Q: The target is a DUF3617 family protein from Novosphingobium.

Target sequence: MFFPLFLALAAPAAEVVPEDRMRLEGRCTYNQEVLKHRDDTVLAQCDAVALDDRENDTASIAFDLRSWDVTMLRFQGKMTGPDTMTVRQLTLRNGTRDEATGSCRIFRVEGRVSVVSCLATIRGRAYAANIDVSHNQN

Starting nanobody: QVQLVESGGGLVQSGDSLRLSCTASGRTIDDFRMGWYRQAPGKRRELVADIIKSYFIMYADSVKGRFTISRDNTKDTVYLQMNSLKPEDTAVYYCNADDLRTGVNYWGKGTQVTVSS

This is the structural model for those sequences.
Amino acid sequence: MFFPLFLALAAPAAEVVPEDRMRLEGRCTYNQEVLKHRDDTVLAQCDAVALDDRENDTASIAFDLRSWDVTMLRFQGKMTGPDTMTVRQLTLRNGTRDEATGSCRIFRVEGRVSVVSCLATIRGRAYAANIDVSHNQN
Amino acid sequence: QVQLVESGGGLVQSGDSLRLSCTASGRTIDDFRMGWYRQAPGKRRELVADIIKSYFIMYADSVKGRFTISRDNTKDTVYLQMNSLKPEDTAVYYCNADDLRTGVNYWGKGTQVTVSS
């Protein structure tokens, strides 16, 4: 039985998945200063974040709780810098989508995403998510 | 138009403290996400800390526990208290303001921090 040794193949390097889509695992965490405001700021639980910045499409940063297969908060808007998204819309856990004002920022350590931090406001109520990204990601 | 002016940089020794200030003119900073970035020679500009409102505060891992960001909206000023400085903190530090209403982003000209061994 002979099988070709094409395994060292010309990997289709030209068929790279767009780098504008990422999914990272971690844990939503909040320091004590932020926790003091949990009565007036909704702090999302999460264990994953999906970053999606397609071409001329609205950019999206979604914070998921994978054990429940649910998106806790989805921030949508426009990238206004390489690691900054201005938020225009927020989708809540129940699927409700509203206009929002806010910002997301991406923190990097030596090029790797280490934290994704978002806050946005709908009619005076604040919604926040901060994920510490796990080190063992791709 | 908003202008940001940083101050408080300088030459210090390892273990020292510095306090950076960034004062905005042209508009109040109430509706801005304020941040500090730094850039060492030959490296990418990196986000060090940011703050939305008076309480939603995030830090880069390399500075957690040593640096503290704060803001005084009555003076339209954001601060970066830098303790236990290390040579690897040597960089130009830039203030950034992101207008939450319009998405317009403003940068200061930067202030040099140099930490010698």

All structures and binding outcomes here are computational estimates, and none has been measured.

How does the nanobody mutant Y55Q+F56I+L100M fare?

A: It scores far below the starting baseline. In the binder's CDR2, Tyr55 originally meets target His37 and Thr41, while Phe56 rests on target Val34, Cys118, Leu119 and Ala128. CDR3's Leu100 lies against target Gly102 and Ser103. Removing both rings may weaken packing, but the mutant has no reliable pose to confirm this.

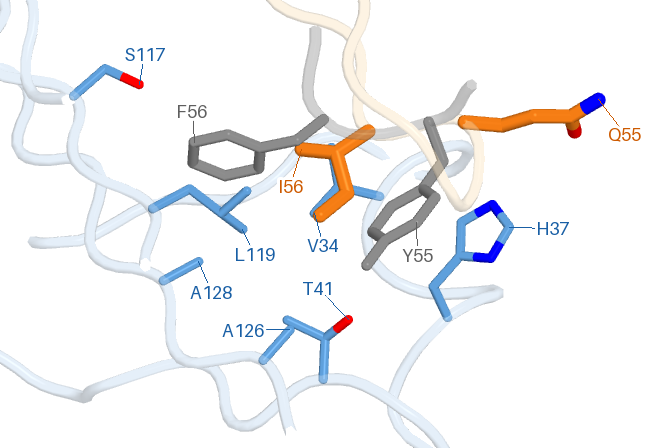
F56I and Y55Q near target Val34, His37 and Leu119, with old side chains gray, new ones orange and target residues blue. Here and below, any dashes link polar atoms that lie close in one sampled model; the description keeps to bonds found in a majority of the models.

Q: What about Y55F+D98K?

A: A large predicted loss, with no dependable placement. Phe55 lacks the hydroxyl that hydrogen-bonds to target Thr41, and lysine reverses the charge of CDR3's Asp98, which bonds to target Ser103. Either could matter.

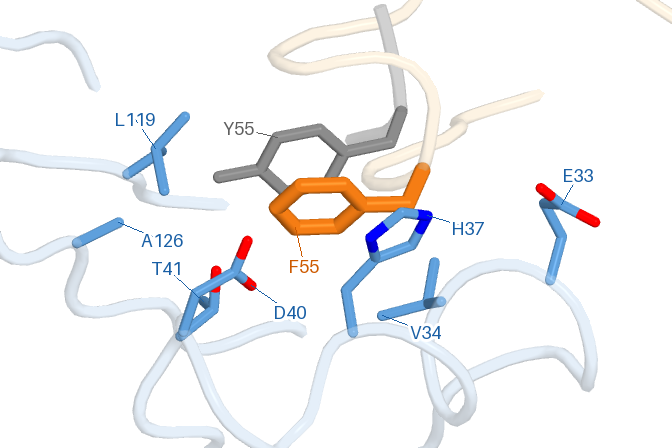
Y55F beside target His37 and Thr41.

Q: And Y55F+F56G+N96S?

A: It is far inferior by the score, and its pose is uncertain. Besides dropping that hydroxyl, it removes the binder's Phe56 ring and shortens CDR3's Asn96, a hydrogen-bond partner of target Arg105. Glycine may leave the hydrophobic patch uncovered.

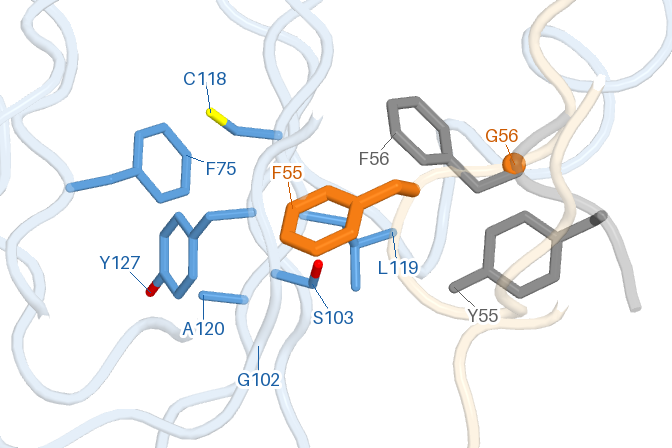
Y55F and F56G laid onto the baseline pose, with target Cys118 and Leu119.

Q: What does F56Y+N96Y+L100R do?

A: It is predicted to be very damaging. The binder gains a hydroxyl at the hydrophobic patch, bulk beside target Arg105 and a charge near target Gly102. Each might fit poorly, though the new contacts are unresolved.

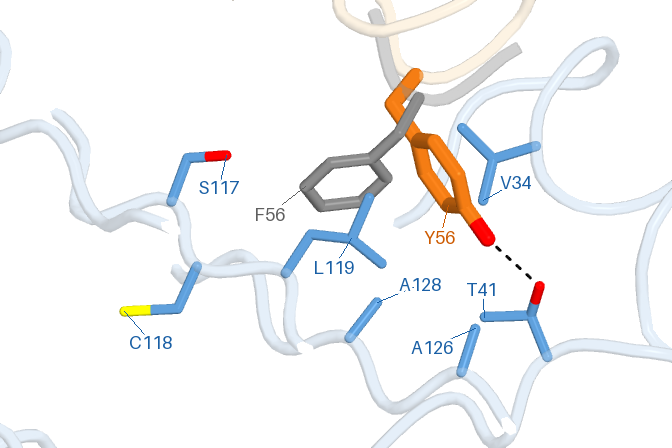
F56Y among target Val34, Leu119 and Ala128.

Q: How about R33K+M58R+L100S?

A: It scores far lower and finds no trustworthy pose. In the baseline, CDR1's Arg33 hydrogen-bonds to target Ser103 and Ser117, and CDR2's Met58 lies against target Phe107 and Asn130. Making binder positions 58 and 100 polar may sacrifice useful packing.

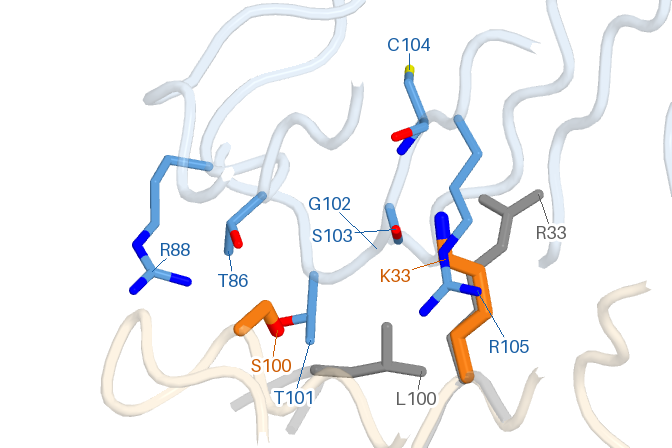
L100S and R33K laid onto the baseline pose, near target Gly102, Ser103 and Arg105.

Q: What happens with D50E+L100Y?

A: The predicted loss is large. CDR2's Asp50 forms a salt bridge with target Arg105. Glutamate keeps the charge but reaches farther, perhaps upsetting that geometry, while tyrosine enlarges binder position 100. Without a credible pose, the cause stays open.

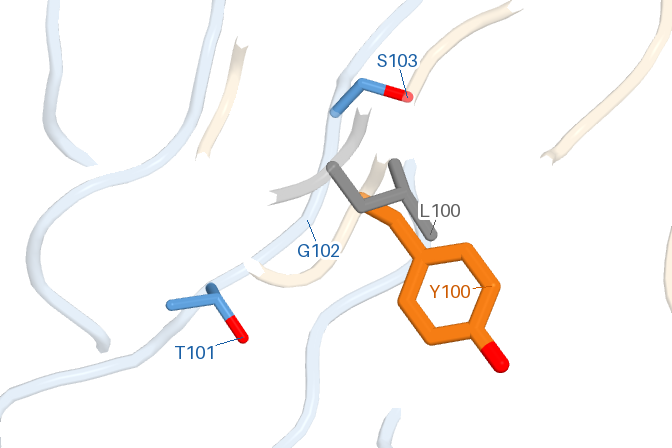
L100Y beside target Thr101, Gly102 and Ser103.

Q: And R33L+G35Y+Y59R?

A: It falls far below the baseline by the score. Leucine cannot make the side-chain hydrogen bonds of binder Arg33. CDR1's Gly35 only grazes target Arg105, as CDR2's Tyr59 does target Phe107. Added bulk or charge might disturb that area, but the mutant cannot be placed reliably.

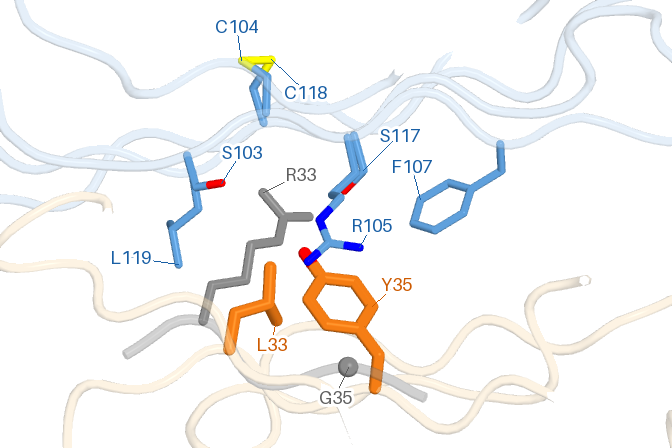
R33L and G35Y near target Ser103, Arg105 and Phe107.

Q: What comes of R33S+Y55W+I57A?

A: A large predicted gain, making this the new baseline. Binder Ser33 gives up arginine's bonds but hydrogen-bonds to target Arg105, and a close pairing of positive charges disappears. Binder Trp55 trades the hydrogen bond to target Thr41 for broader packing across Val34, His37, Thr41 and Leu119. CDR2's Ala57 keeps isoleucine's backbone bond to target Asn31.

Elsewhere, framework Lys64 gains a salt bridge to target Asp132, although framework Asp61 also nears that negative charge. Less repulsion at Arg105 and a wider ring plausibly help, but no replacement is isolated.

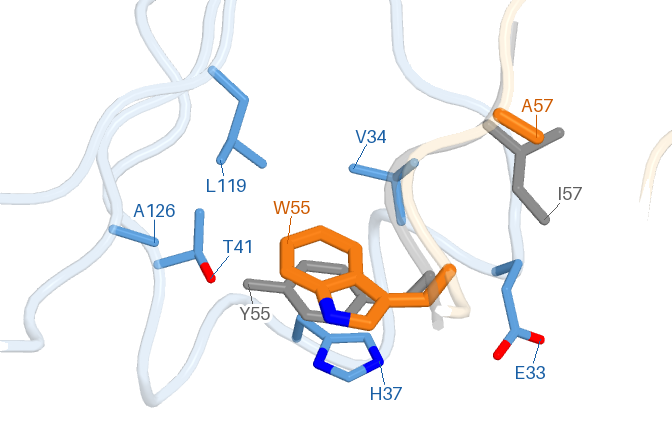
Y55W and I57A with target Val34, His37, Thr41 and Leu119.

Q: From there, how does F56L+A57M+L100W do?

A: It is much inferior by the score, with no settled pose. Leucine offers the patch around target Leu119 less surface than binder Phe56. Binder Ala57 and Leu100 bond through their backbones to target Asn31 and Arg88, respectively, and larger side chains might displace them.

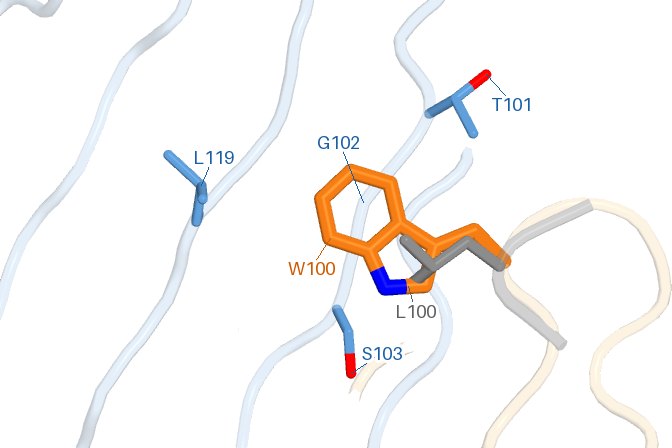
L100W near target Thr101, Gly102 and Ser103.

Q: What about K53R+W55F+F56L?

A: This is predicted to be severely damaging. CDR2's Lys53 only brushes target Leu119 and Thr121, whereas binder Trp55 and Phe56 both cover target Val34 and Leu119. Shrinking both may undo that coverage, though the resulting arrangement is uncertain.

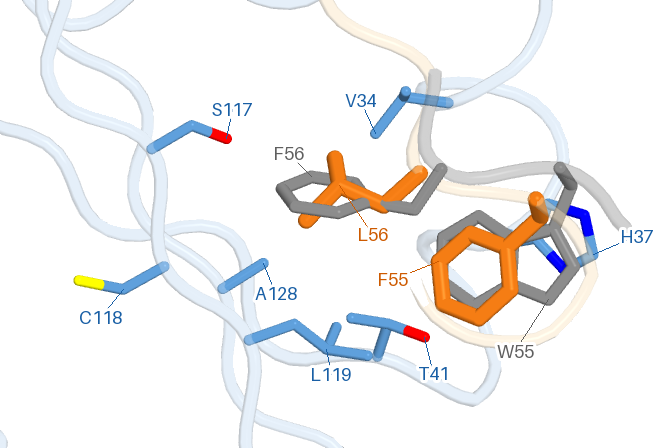
F56L and W55F facing target Val34, His37 and Leu119.

Q: And I52L+L100Y?

A: It scores below the baseline. CDR2's Leu52 touches target Ser103 and Leu119, just as isoleucine does. Binder Tyr100 shifts its packing from target Gly102 and Ser103 to Thr101 and Gly102, and loses the backbone bond to Arg88. That lost bond or the altered branching at binder position 52 could contribute.

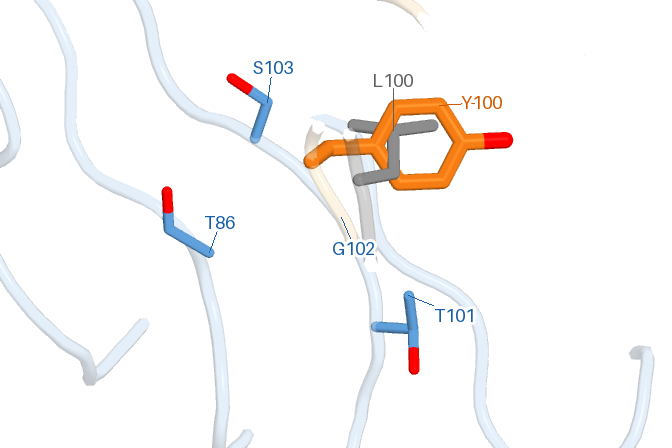
L100Y with target Thr86, Thr101 and Gly102.

Q: How does F56E+Y59L+L100I compare?

A: It is a steep predicted loss, and no clear pose emerges. Putting the binder's Glu56 charge against a hydrophobic patch is probably costly. The mutant also alters binder Tyr59, at the fringe of target Phe107 and Val115, and Leu100, so the blame may be shared.

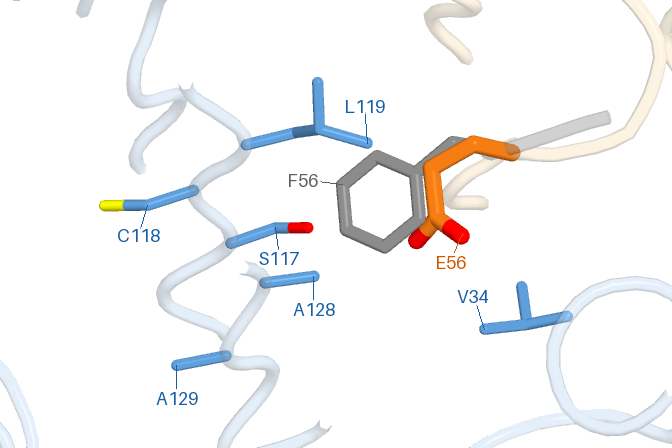
F56E laid onto the baseline pose, among target Val34, Leu119 and Ala128.

Q: What of S33D+D50K+L100E?

A: It scores far beneath the baseline. Binder Ser33 and Asp50 both engage target Arg105, and Lys50 would turn a salt bridge into likely repulsion. Glu100 adds charge where the binder's leucine packs. The mutant's own contacts cannot be assigned reliably.

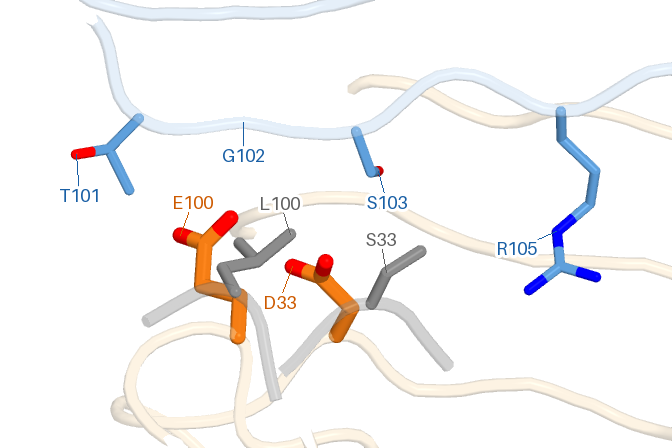
L100E and S33D near target Gly102, Ser103 and Arg105.

Q: And W55Y+L100Y+G103S?

A: It is predicted to be tolerated, scoring about level, so the baseline stays. Binder Tyr55 loses target Val34 but recovers the hydrogen bond to Thr41. Binder Tyr100 here keeps its backbone bond to target Arg88 and adds contact with Thr101. CDR3's Ser103 meets target Thr86 and bonds to Arg88, both of which glycine hardly reaches. These changes may offset each other.

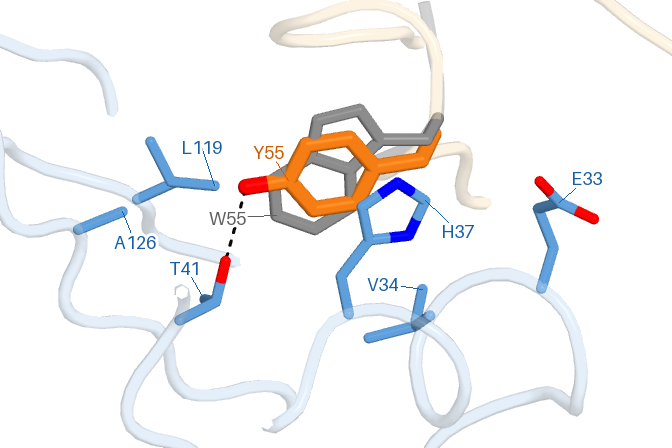
W55Y beside target Val34, His37 and Thr41.

Q: What does M58N+R101L give?

A: It is superior by the score and becomes the baseline. Binder Asn58 keeps methionine's contacts with target Phe107 and Ser117 and adds a hydrogen bond to Ser117. CDR3's Leu101 retains the backbone bond to target Arg88 while removing a positive charge near it. Either may help, even as binder Ala57 and Asp98 lose their bonds to target Asn31 and Ser103.

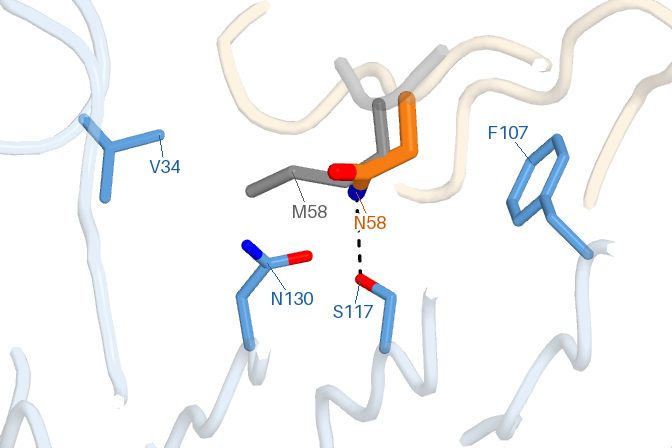
M58N near target Phe107 and Ser117.

Q: How about I52L+N58R+L101F?

A: A large predicted loss. Binder Arg58 still reaches target Phe107 and Ser117 but brings a positive charge close to Arg105, suggesting repulsion. Binder Leu52 and Leu100 lose contact with target Ser103, and binder Ser33 loses a backbone bond to target Arg105. Binder Phe101 keeps its bond to target Arg88 and adds packing against Thr101, apparently without compensating.

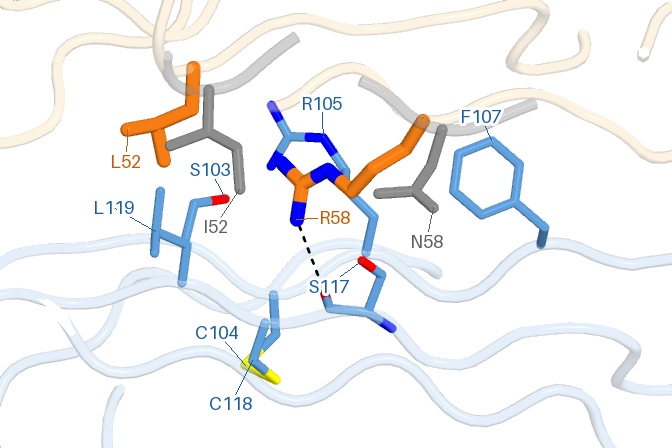
N58R and I52L with target Arg105, Phe107 and Leu119.

Q: And T28S+N58T+D98L?

A: It is predicted to be advantageous and is carried forward. CDR1's position 28 makes no steady target contact before or after. Binder Thr58 preserves asparagine's packing against target Phe107 and its bond to Ser117. Binder Leu98 exchanges aspartate's hydrogen bond to target Thr86 for packing against Thr84 and Thr86, whose methyl groups may suit leucine. Framework Tyr37 also gains a bond to target Arg105. The individual contributions cannot be separated.

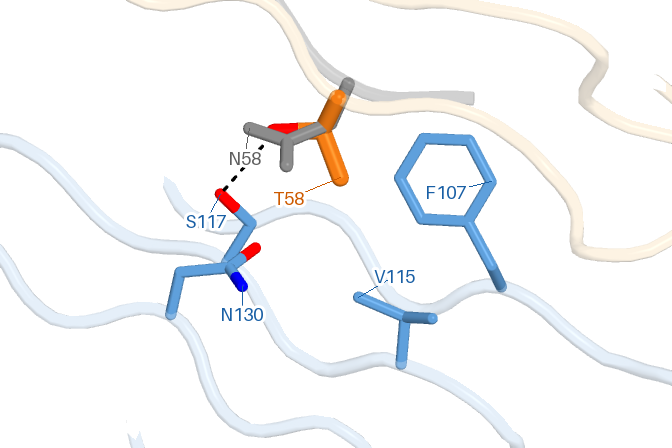
N58T beside target Phe107, Val115 and Ser117.

Q: Which design is best overall?

A: The one carrying T28S+R33S+Y55W+I57A+M58T+D98L+R101L. It scores far above the start, and its interface is predicted with confidence.

Final sequence: QVQLVESGGGLVQSGDSLRLSCTASGRSIDDFSMGWYRQAPGKRRELVADIIKSWFATYADSVKGRFTISRDNTKDTVYLQMNSLKPEDTAVYYCNALDLLTGVNYWGKGTQVTVSS

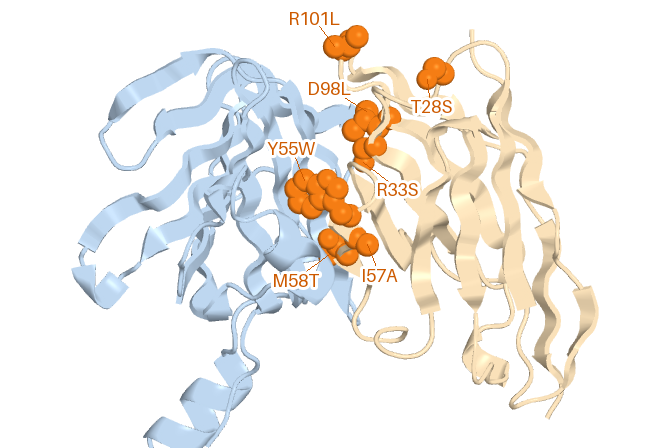
The whole final complex, with the target pale blue, the binder pale orange and side chains that differ from the start as orange spheres.

Q: What does this target want from a binder?

A: The predictions favor aromatic side chains at binder positions 55 and 56, covering the patch around target Val34 and Leu119. They also favor acidic or neutral polar partners for target Arg105, supplied by binder Asp50, Ser33, Tyr37 and Asn96. A compact, neutral hydrogen-bonding residue at binder position 58 suits target Ser117, and binder Lys64 pairs with target Asp132. In CDR3, the favored design packs leucines at 98 and 100 against the target's strands, while the backbone at 100 and 101 holds target Arg88.

The predictions argue against positive charge near target Arg105, shrinking or charging binder Phe56, and replacing binder Asp50. Since every mutant combines replacements, these preferences for single positions remain inferences.